Target, purine nucleoside phosphorylase: MEKRYTYDDYQKTSEWLLSRTKHRPQVAVICGSGLGSLAGKVTEAQSFDYSEIPNFPQSTVPGHAGRLVFGFLNGKACVMMQGRFHMYEGYSISKVTFPVRVFFLMGVDTLVVTNAAGGLNPEFEVGDIMLIRDHINLPGFSGVNPLIGPNDERFGLRFPAMSDAYDRDMRQTAHRVWKEMGQQRELKEGTYVMLAGPSFETVAECWLLQKLGADAVGMSTVPEVIVARHCGLRVFGFSLITNKVVFDYESKEKVNHEEVLEAGRQAAQKLEEFVSILMMSIPPPAEVS

Starting minibinder: MSLEELYRLASDADLFLDYVNTSGRFTPEERRKYREKFARILRRAWRLIREREGEDGDAAFAR

Predicted complex (target, then binder):
């Protein structure tokens, strides 16, 4: 049986953090692969290694720091996860999503998710940024959903709606801001499908995922969004397209890995700038008025 | 290297490892080679970041 956190576990962690920092974040940002340098733009930065935070899952990636960074990003009070948890690393789904409920108890009202993903949509190219409009929770069809088990109504409803998971107003704002930035390629928008991993999709699975209506595929994000929406957080986010999936059994296409890596690097920097600008468009906390 | 440059180096290596791990376009030997390269860079970058920020064991205790 998977470990289940109690409300007191989340509360202990949130209170420990609030006692150790003056920061009161409104926005939590989960930094996907290659986006951890957003922390360099945070003013009045204060960080905590996951290892010092009570109940927080520990990073298992060699050389990966795994920490929370508190501060301001373009004037918006935020907490950033430098290093997220993936189920394929062996974390239970409750551990993967544990930070989200902690952020909720700290007063966060908005979650920004970013990830790296493979492009399923044939119009996508490496370096494209996809605004996440919707997701497909494939692990959920097999009974892997973070909300399975008893419901604590202090976090949210037993049967939360998910059709509005990705905030419409922020998605409209993202398109407007992207256009104002003068980018040559359009901001993509589409559906993210999650695989649990660690094995990659097969050719047949790529065709299936495309037929299901997915535009990008990855191994994260969806459990975090489900828990955030259960708590009533505003959610928006982006996939950085870092590769194109394989649709052909006989593919012998030569790939210049260095060119792909450079395209991804440039796109990651662009996404960091974009997220930083978007902070200014997040509505103020309700209690401000 | 400045702290900002170290963050960028770590972030780039992290992105590159993700590509190496998720792309189906690598031979097994290419995957091992690139993984070893970027993992070493990532580890070194974070070690240097921690030294600059005073994040050696007891430094994380400082508020």
């Amino acid at each position: 049986m998977e470990k289940r956190y109690t409300y007191d576990d989340y509360q202990k962690t949130s209170e420990w953090l609030l006692s150790r920092t003056k920061h009161r974040p409104q926005v939590a940002v989960i930094c996907g692969s290659g986006l951890g340098s957003l922390a360099g733009k945070v003013t009045e930065a204060q960080s905590f290694d996951y290892s010092e935070i009570p109940n927080f899952p520990q990073s298992t990636v060699p050389g990966h720091a795994g920490r929370l960074v508190f501060g301001f990003l373009n004037g918006k009070a935020c907490v950033m996860m430098q290093g997220r948890f993936h189920m394929y690393e062996g974390y239970s789904i409750s551990k993967v999503t544990f930070p989200v409920r902690v952020f909720f108890l700290m007063g966060v009202d908005t979650l920004v998710v970013t990830n790296a993903a493979g492009g399923l949509n044939p119009e996508f190219e490496v370096g494209d940024i996809m605004l996440i409009r919707d997701h497909i929770n494939l692990p959920g069809f097999s009974g892997v959903n973070p909300l399975i088990g008893p419901n604590d109504e202090r976090f949210g409803l037993r049967f939360p709606a998910m059709s509005d998971a990705y905030d419409r107003d922020m998605r409209q704002t993202a398109h407007r801001v992207w256009k104002e930035m003068g980018q040559q390629r359009e901001l993509k928008e589409g559906t993210y499908v999650m695989l649990a991993g660690p094995s990659f999709e097969t050719v047949a699975e790529c065709w299936l995922l495309q037929k299901l209506g997915a535009d990008a595929v990855g191994m994260s994000t969806v459990p975090e969004v489900i828990v955030a929406r259960h708590c009533g957080l505003r959610v928006f986010g982006f996939s950085l397209i870092t590769n194109k999936v394989v649709f052909d059994y006989e593919s012998k296409e030569k790939v210049n890995h260095e060119e792909v890596l450079e395209a991804g690097r440039q796109a990651a920097q662009k996404l960091e700038e974009f997220v930083s600008i978007l902070m200014m468009s997040i509505p103020p906390p309700a209690e401000v008025s | 290297m400045s702290l900002e440059e170290l963050y960028r180096l770590a972030s780039d290596a992290d992105l590159f490892l993700d590509y190496v791990n998720t792309s189906g376009r690598f031979t097994p030997e290419e995957r091992r080679k690139y993984r070893e390269k970027f993992a070493r860079i990532l580890r070194r970058a974070w070690r240097l970041i921690r030294e600059r920020e005073g994040e050696d064991g007891d430094a994380a205790f400082a508020r």

All structures and binding effects described here were computed, and none was measured.

## Candidate 1: p.Phe16Gln

Phe16, in the binder's first helix, lay against the target's Leu261 and Arg265. Following p.Phe16Gln, the complex was predicted to be about equally stable, and the parent was retained. Glutamine still reached Leu261 but not Arg265, suggesting that the aromatic ring was dispensable.

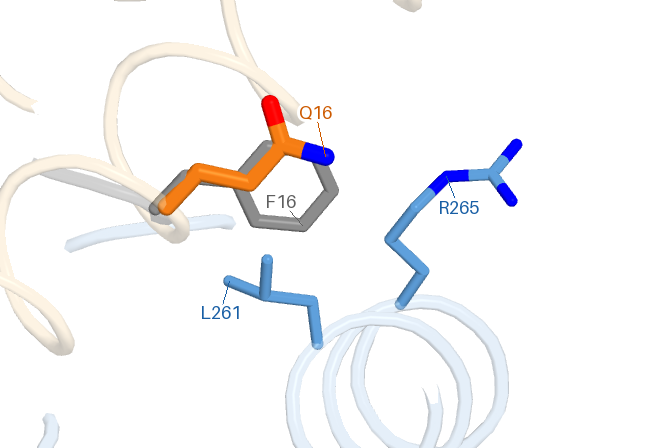
Mutation p.Phe16Gln beside target Leu261 and Arg265, with the old side chain gray, the new one orange and target residues blue. Here and below, any dashes link polar atoms that lie close in one sampled model; only those that persist from model to model count as bonds in the text.

## Candidate 2: p.Arg63Lys

The binder's last residue, Arg63, made no lasting contact with the target. After p.Arg63Lys, the predicted affinity was essentially the same, so the parent stayed. Lysine also remained unengaged, as might be expected of a charge-preserving swap outside the interface.

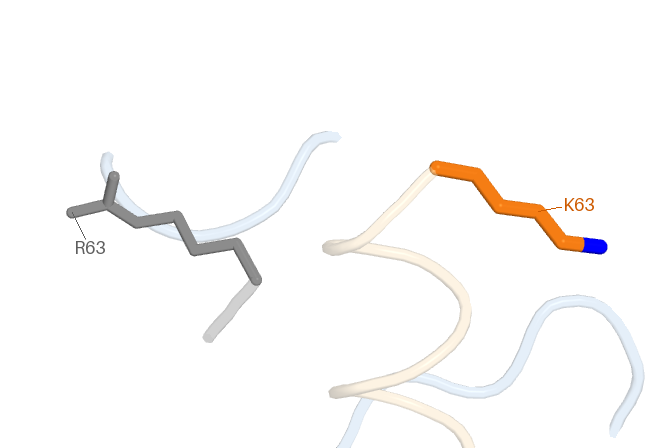
Mutation p.Arg63Lys, with the old binder laid onto the new pose and no target residue near enough to draw.

## Candidate 3: p.Leu15Gln

Leu15, in the binder's first helix, nestled against target Ser33, Gly34 and Gly264. Seemingly, the p.Leu15Gln variant had a lower predicted affinity than the parent, and it was discarded. It could not be placed reliably on the target. These small target residues probably left a hollow better filled by a nonpolar side chain than by an amide.

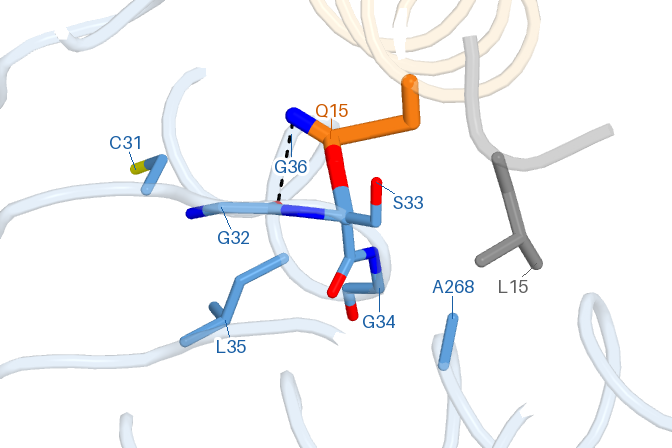
Mutation p.Leu15Gln with target Cys31 through Gly36 and Ala268.

## Candidate 4: p.Tyr19Met

One turn further along, binder Tyr19 touched target Asn243, His257, Val260 and Leu261, and hydrogen-bonded to His257. Following p.Tyr19Met, the modelled complex was more stable, and this candidate became the parent. Methionine gave up Asn243 and His257, kept Val260 and Leu261, and added Thr242 and Gly264. A flexible, nonpolar chain apparently fitted this largely hydrophobic site well enough to outweigh the lost hydrogen bond.

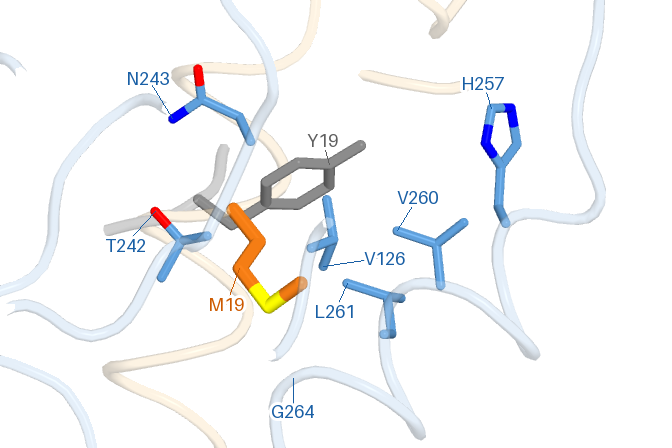
Mutation p.Tyr19Met among target Thr242, Asn243, His257, Val260, Leu261 and Gly264.

## Candidate 5: p.Ser11Met and p.Asp12Ser

In the binder's first helix, Ser11 hydrogen-bonded to the target backbone from Gly34 to Gly36, while Asp12 rested on target Arg265. After p.Ser11Met and p.Asp12Ser, the computed affinity was far lower, and both were dropped. Met11 touched target Gly34, Gly36 and Ser37 without hydrogen bonding, and Ser12 met Arg265 without a complementary charge. Either loss could have contributed.

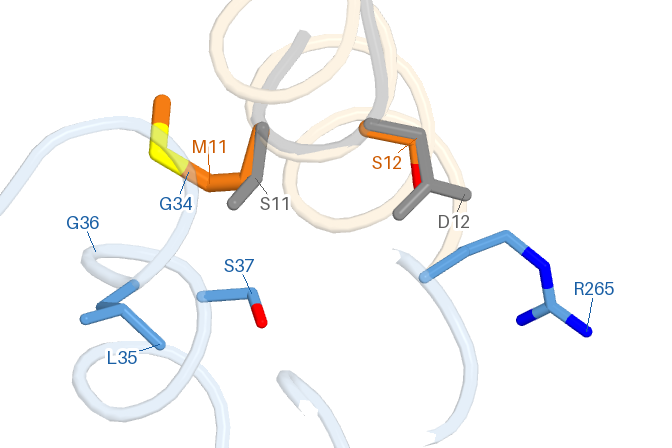
Mutations p.Ser11Met and p.Asp12Ser with target Gly34 through Ser37 and Arg265.

## Candidate 6: p.Tyr7Leu and p.Glu53Leu

Both binder helices engaged target Arg67: Tyr7 through a hydrogen bond and Glu53 through a salt bridge. Tyr7 also covered target Ser37 and Gly40. The variant with p.Tyr7Leu and p.Glu53Leu appeared to have a lower predicted affinity than the parent and was set aside. Leu7 only grazed the target, and Leu53 merely leaned on Arg67. Removing both polar partners of that arginine was a plausible cause, though their shares could not be separated.

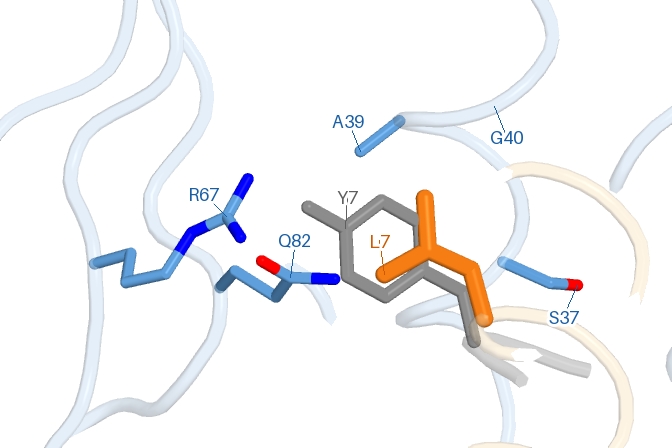
Mutation p.Tyr7Leu near target Ser37, Ala39, Gly40, Arg67 and Gln82.

## Candidate 7: p.Phe38Leu

Phe38 reached from the binder's second helix to target Leu261. Following p.Phe38Leu, the complex was predicted to be less stable, so phenylalanine stayed. Leucine made no persistent target contact. Although hydrophobic, it was probably too short to span the gap.

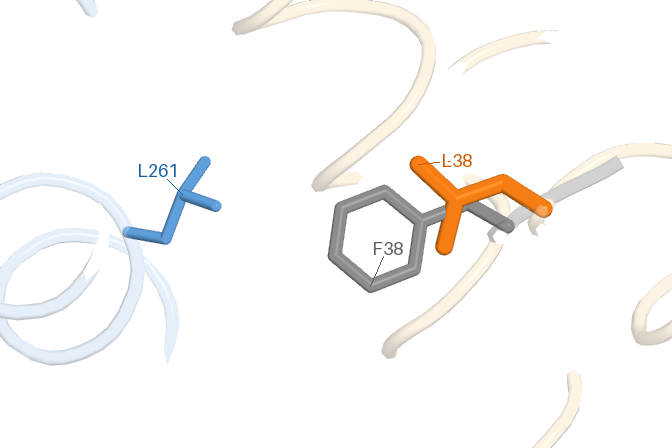
Mutation p.Phe38Leu opposite target Leu261.

## Candidate 8: p.Gly24Pro and p.Phe26Tyr

In the loop between the binder's helices, Gly24 had no stable target contact and Phe26 lay against target His257. After p.Gly24Pro and p.Phe26Tyr, the predicted affinity was higher, and both passed into the parent. Pro24 gained a contact with target Val246, while Tyr26 kept the one with His257. Added packing or a stiffer loop might have helped, but neither mutation could be credited alone.

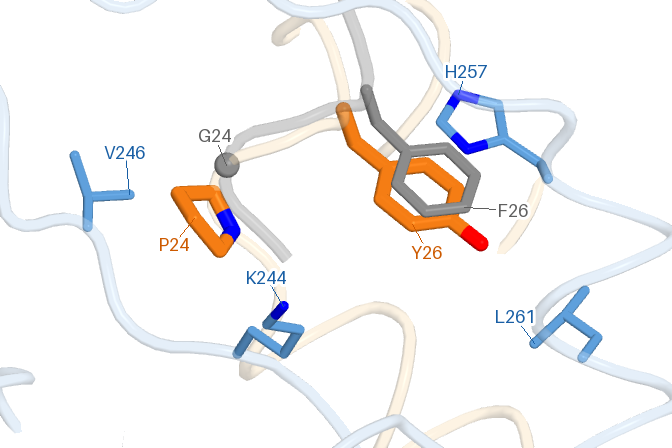
Mutations p.Gly24Pro and p.Phe26Tyr with target Lys244, Val246, His257 and Leu261.

## Candidate 9: p.Arg43Ala

Arg43, in the binder's second helix, only brushed target Pro62 and Gly63. Seemingly, the p.Arg43Ala variant matched the parent in predicted affinity, and it was not adopted. Alanine fell out of contact, implying that the glancing touch had contributed little.

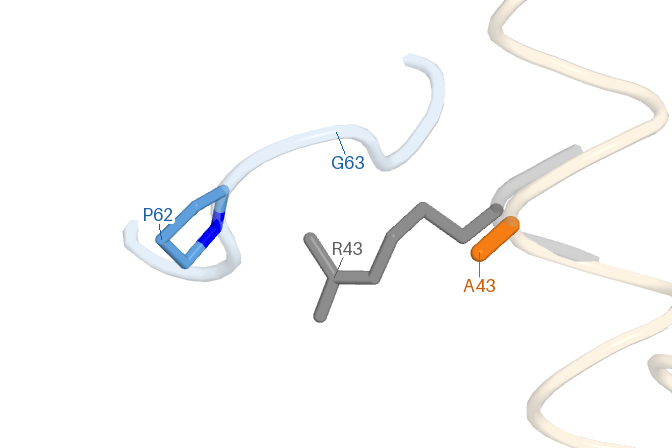
Mutation p.Arg43Ala near target Pro62 and Gly63.

## Candidate 10: p.Ser11Asp and p.Phe16Tyr

Binder Ser11 hydrogen-bonded to the target backbone from Gly34 to Ser37, and binder Phe16 touched target Leu261 and Arg265. Following p.Ser11Asp and p.Phe16Tyr, the computed complex was less stable, and the parent stood. Tyr16 preserved the ring's contacts. Asp11 still bonded to target Gly36 and Ser37, but lost the bonds to Gly34 and Leu35 and brought a negative charge near target Glu272. This made aspartate the likelier cause, although the pair alone could not establish it.

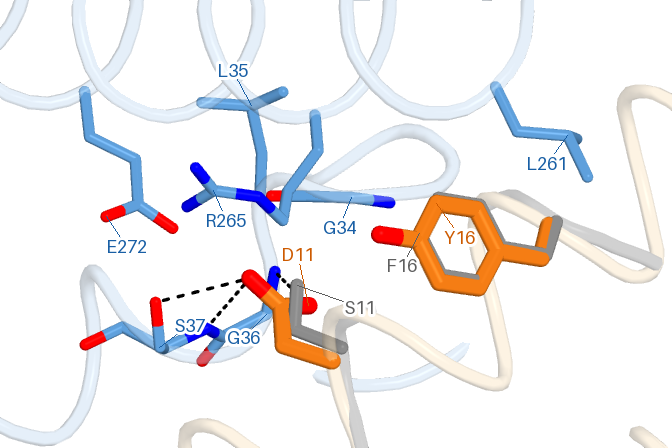
Mutations p.Ser11Asp and p.Phe16Tyr with target Gly34 through Ser37, Leu261, Arg265 and Glu272.

## Candidate 11: p.Met19His

Binder Met19 sat among target Thr242, Val260, Leu261 and Gly264. After p.Met19His, the predicted affinity was much lower, and methionine was kept. Histidine hydrogen-bonded to the Thr242 backbone and touched Leu261, but lost Val260 and Gly264. As the comparison with tyrosine had suggested, nonpolar fit seemed to matter more here than a hydrogen bond.

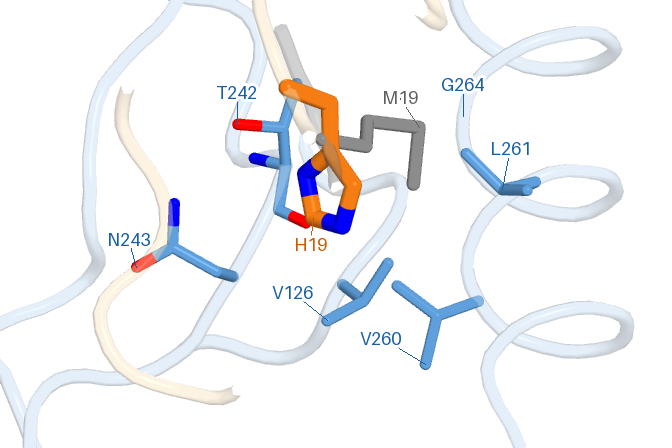
Mutation p.Met19His among target Val126, Thr242, Asn243, Val260, Leu261 and Gly264.

## Candidate 12: p.Thr22Ala

At the end of the binder's first helix, Thr22 touched target Phe200 and hydrogen-bonded to target Asn243. The p.Thr22Ala variant appeared to exceed the parent in predicted affinity and replaced it. Alanine kept the Phe200 contact without the hydrogen bond. Elsewhere, binder Leu15 reached target Leu240, and binder Asp18 formed a hydrogen bond to target Ser33. The smaller, helix-favoring residue may have let the helix seat more closely.

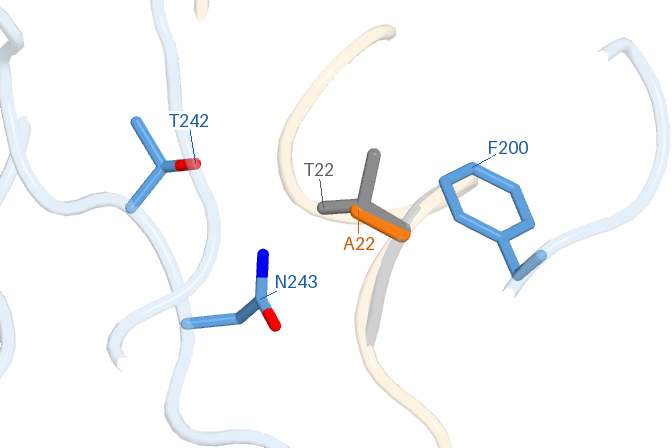
Mutation p.Thr22Ala beside target Phe200, Thr242 and Asn243.

## Candidate 13: p.Phe16Tyr

Binder Phe16, still against target Leu261 and Arg265, was now changed by itself. Following p.Phe16Tyr, the modelled complex was about as stable as before, leaving the parent in place. Tyrosine made the same contacts, so its hydroxyl seemed immaterial. This pointed more firmly to p.Ser11Asp as the liability in candidate 10, although the parents differed at position 22.

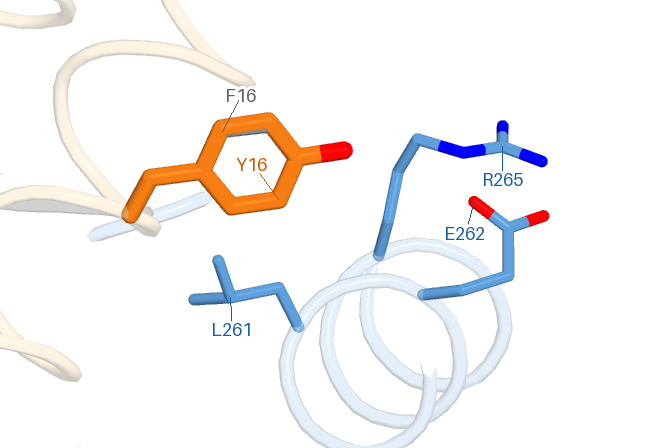
Mutation p.Phe16Tyr near target Leu261, Glu262 and Arg265.

## Candidate 14: p.Leu15Ser

Binder Leu15 now contacted target Ser33, Gly34, Leu240 and Gly264. After p.Leu15Ser, the computed affinity was far lower, and the mutation was rejected. As with glutamine, no dependable binding arrangement emerged. Serine removed bulk as well as hydrophobicity, which might explain its greater cost.

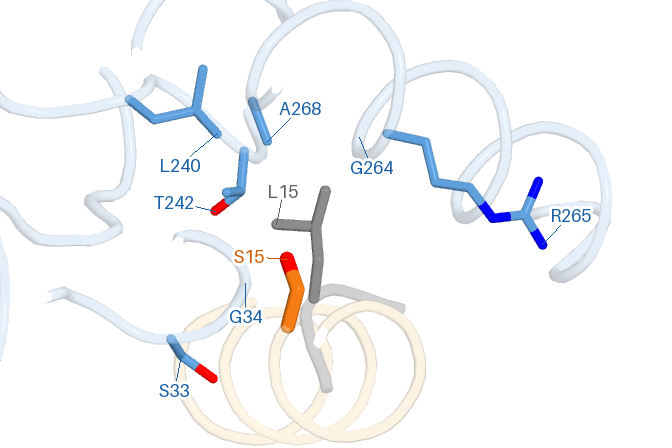
Mutation p.Leu15Ser with target Ser33, Gly34, Leu240, Thr242, Gly264, Arg265 and Ala268.

## Candidate 15: p.Asp18Phe and p.Tyr26Ile

Asp18, in the binder's first helix, hydrogen-bonded to target Ser33, while Tyr26 in the binder's loop rested on target His257. Seemingly, the variant with p.Asp18Phe and p.Tyr26Ile had a far lower predicted affinity than the parent, and neither mutation was kept. Phe18 touched target Ser33, Ala116 and Thr242 but lacked the hydrogen bond, and binder Leu15 lost its own Ser33 contact. Ile26 still met His257. The bulky Phe18 may have displaced the helix, but losing the ring at position 26 could also have mattered.

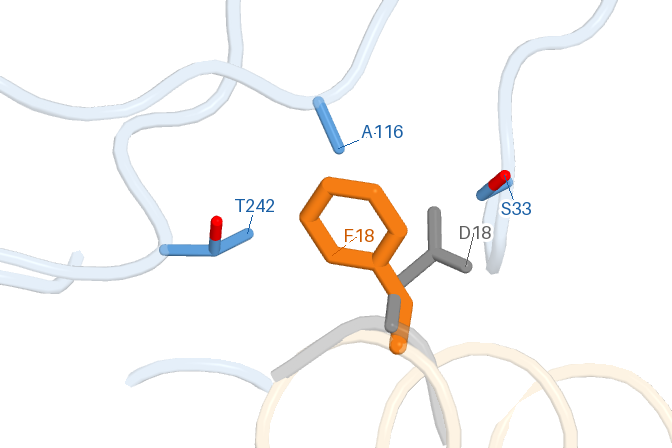
Mutation p.Asp18Phe among target Ser33, Ala116 and Thr242.

## Candidate 16: p.Pro24Asp

Pro24, in the binder's loop, lay against target Val246. Following p.Pro24Asp, the complex was predicted to be about equally stable, and proline stayed. Aspartate kept the Val246 contact, although binder Arg25 lost its hydrogen bond to target Lys244 and its salt bridge to target Glu253. Neither the proline ring nor those bonds appeared essential.

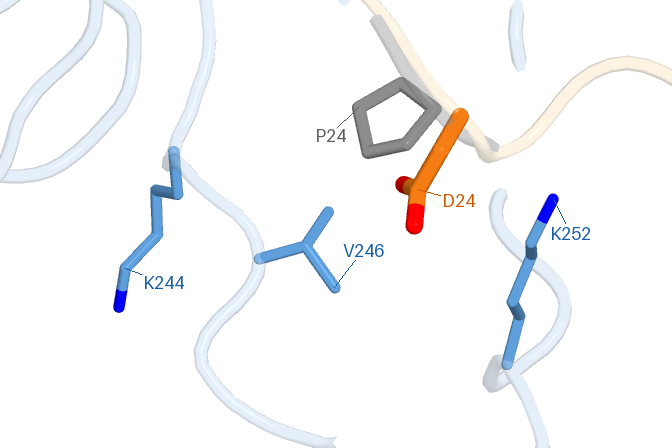
Mutation p.Pro24Asp near target Lys244, Val246 and Lys252.

## What the predictions favored

Candidate 12 was the best overall, carrying p.Tyr19Met, p.Thr22Ala, p.Gly24Pro and p.Phe26Tyr. Its interface was modelled with confidence, and its predicted binding was far stronger than that of the starting design.

Final sequence: MSLEELYRLASDADLFLDMVNASPRYTPEERRKYREKFARILRRAWRLIREREGEDGDAAFAR

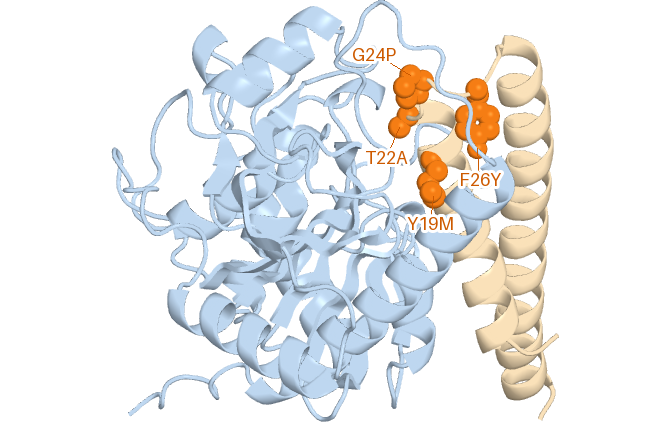
The final complex, with the target pale blue, the binder pale orange and side chains differing from the start as orange spheres.

The predictions favored a hydrophobic center: binder Leu15 between target Gly34, Leu240 and Gly264, flexible Met19 against target Val260 and Leu261, and a large side chain such as Phe38 reaching that same Leu261. Small Ala22 suited target Phe200, and binder positions 16, 24, 43 and 63 tolerated the changes tried.

Paired mutations supported, less directly, keeping the surrounding polar contacts: small, neutral Ser11 at the target's Gly34 to Ser37 backbone, Asp12 near target Arg265, Asp18 at target Ser33, and Tyr7 and Glu53 at target Arg67. They also favored an aromatic residue at binder position 26, against target His257.

The changes to avoid, by these predictions, were polar residues at binder position 15, histidine at 19 and a shorter side chain at 38, and probably also bulk or negative charge at 11 and a large ring at 18.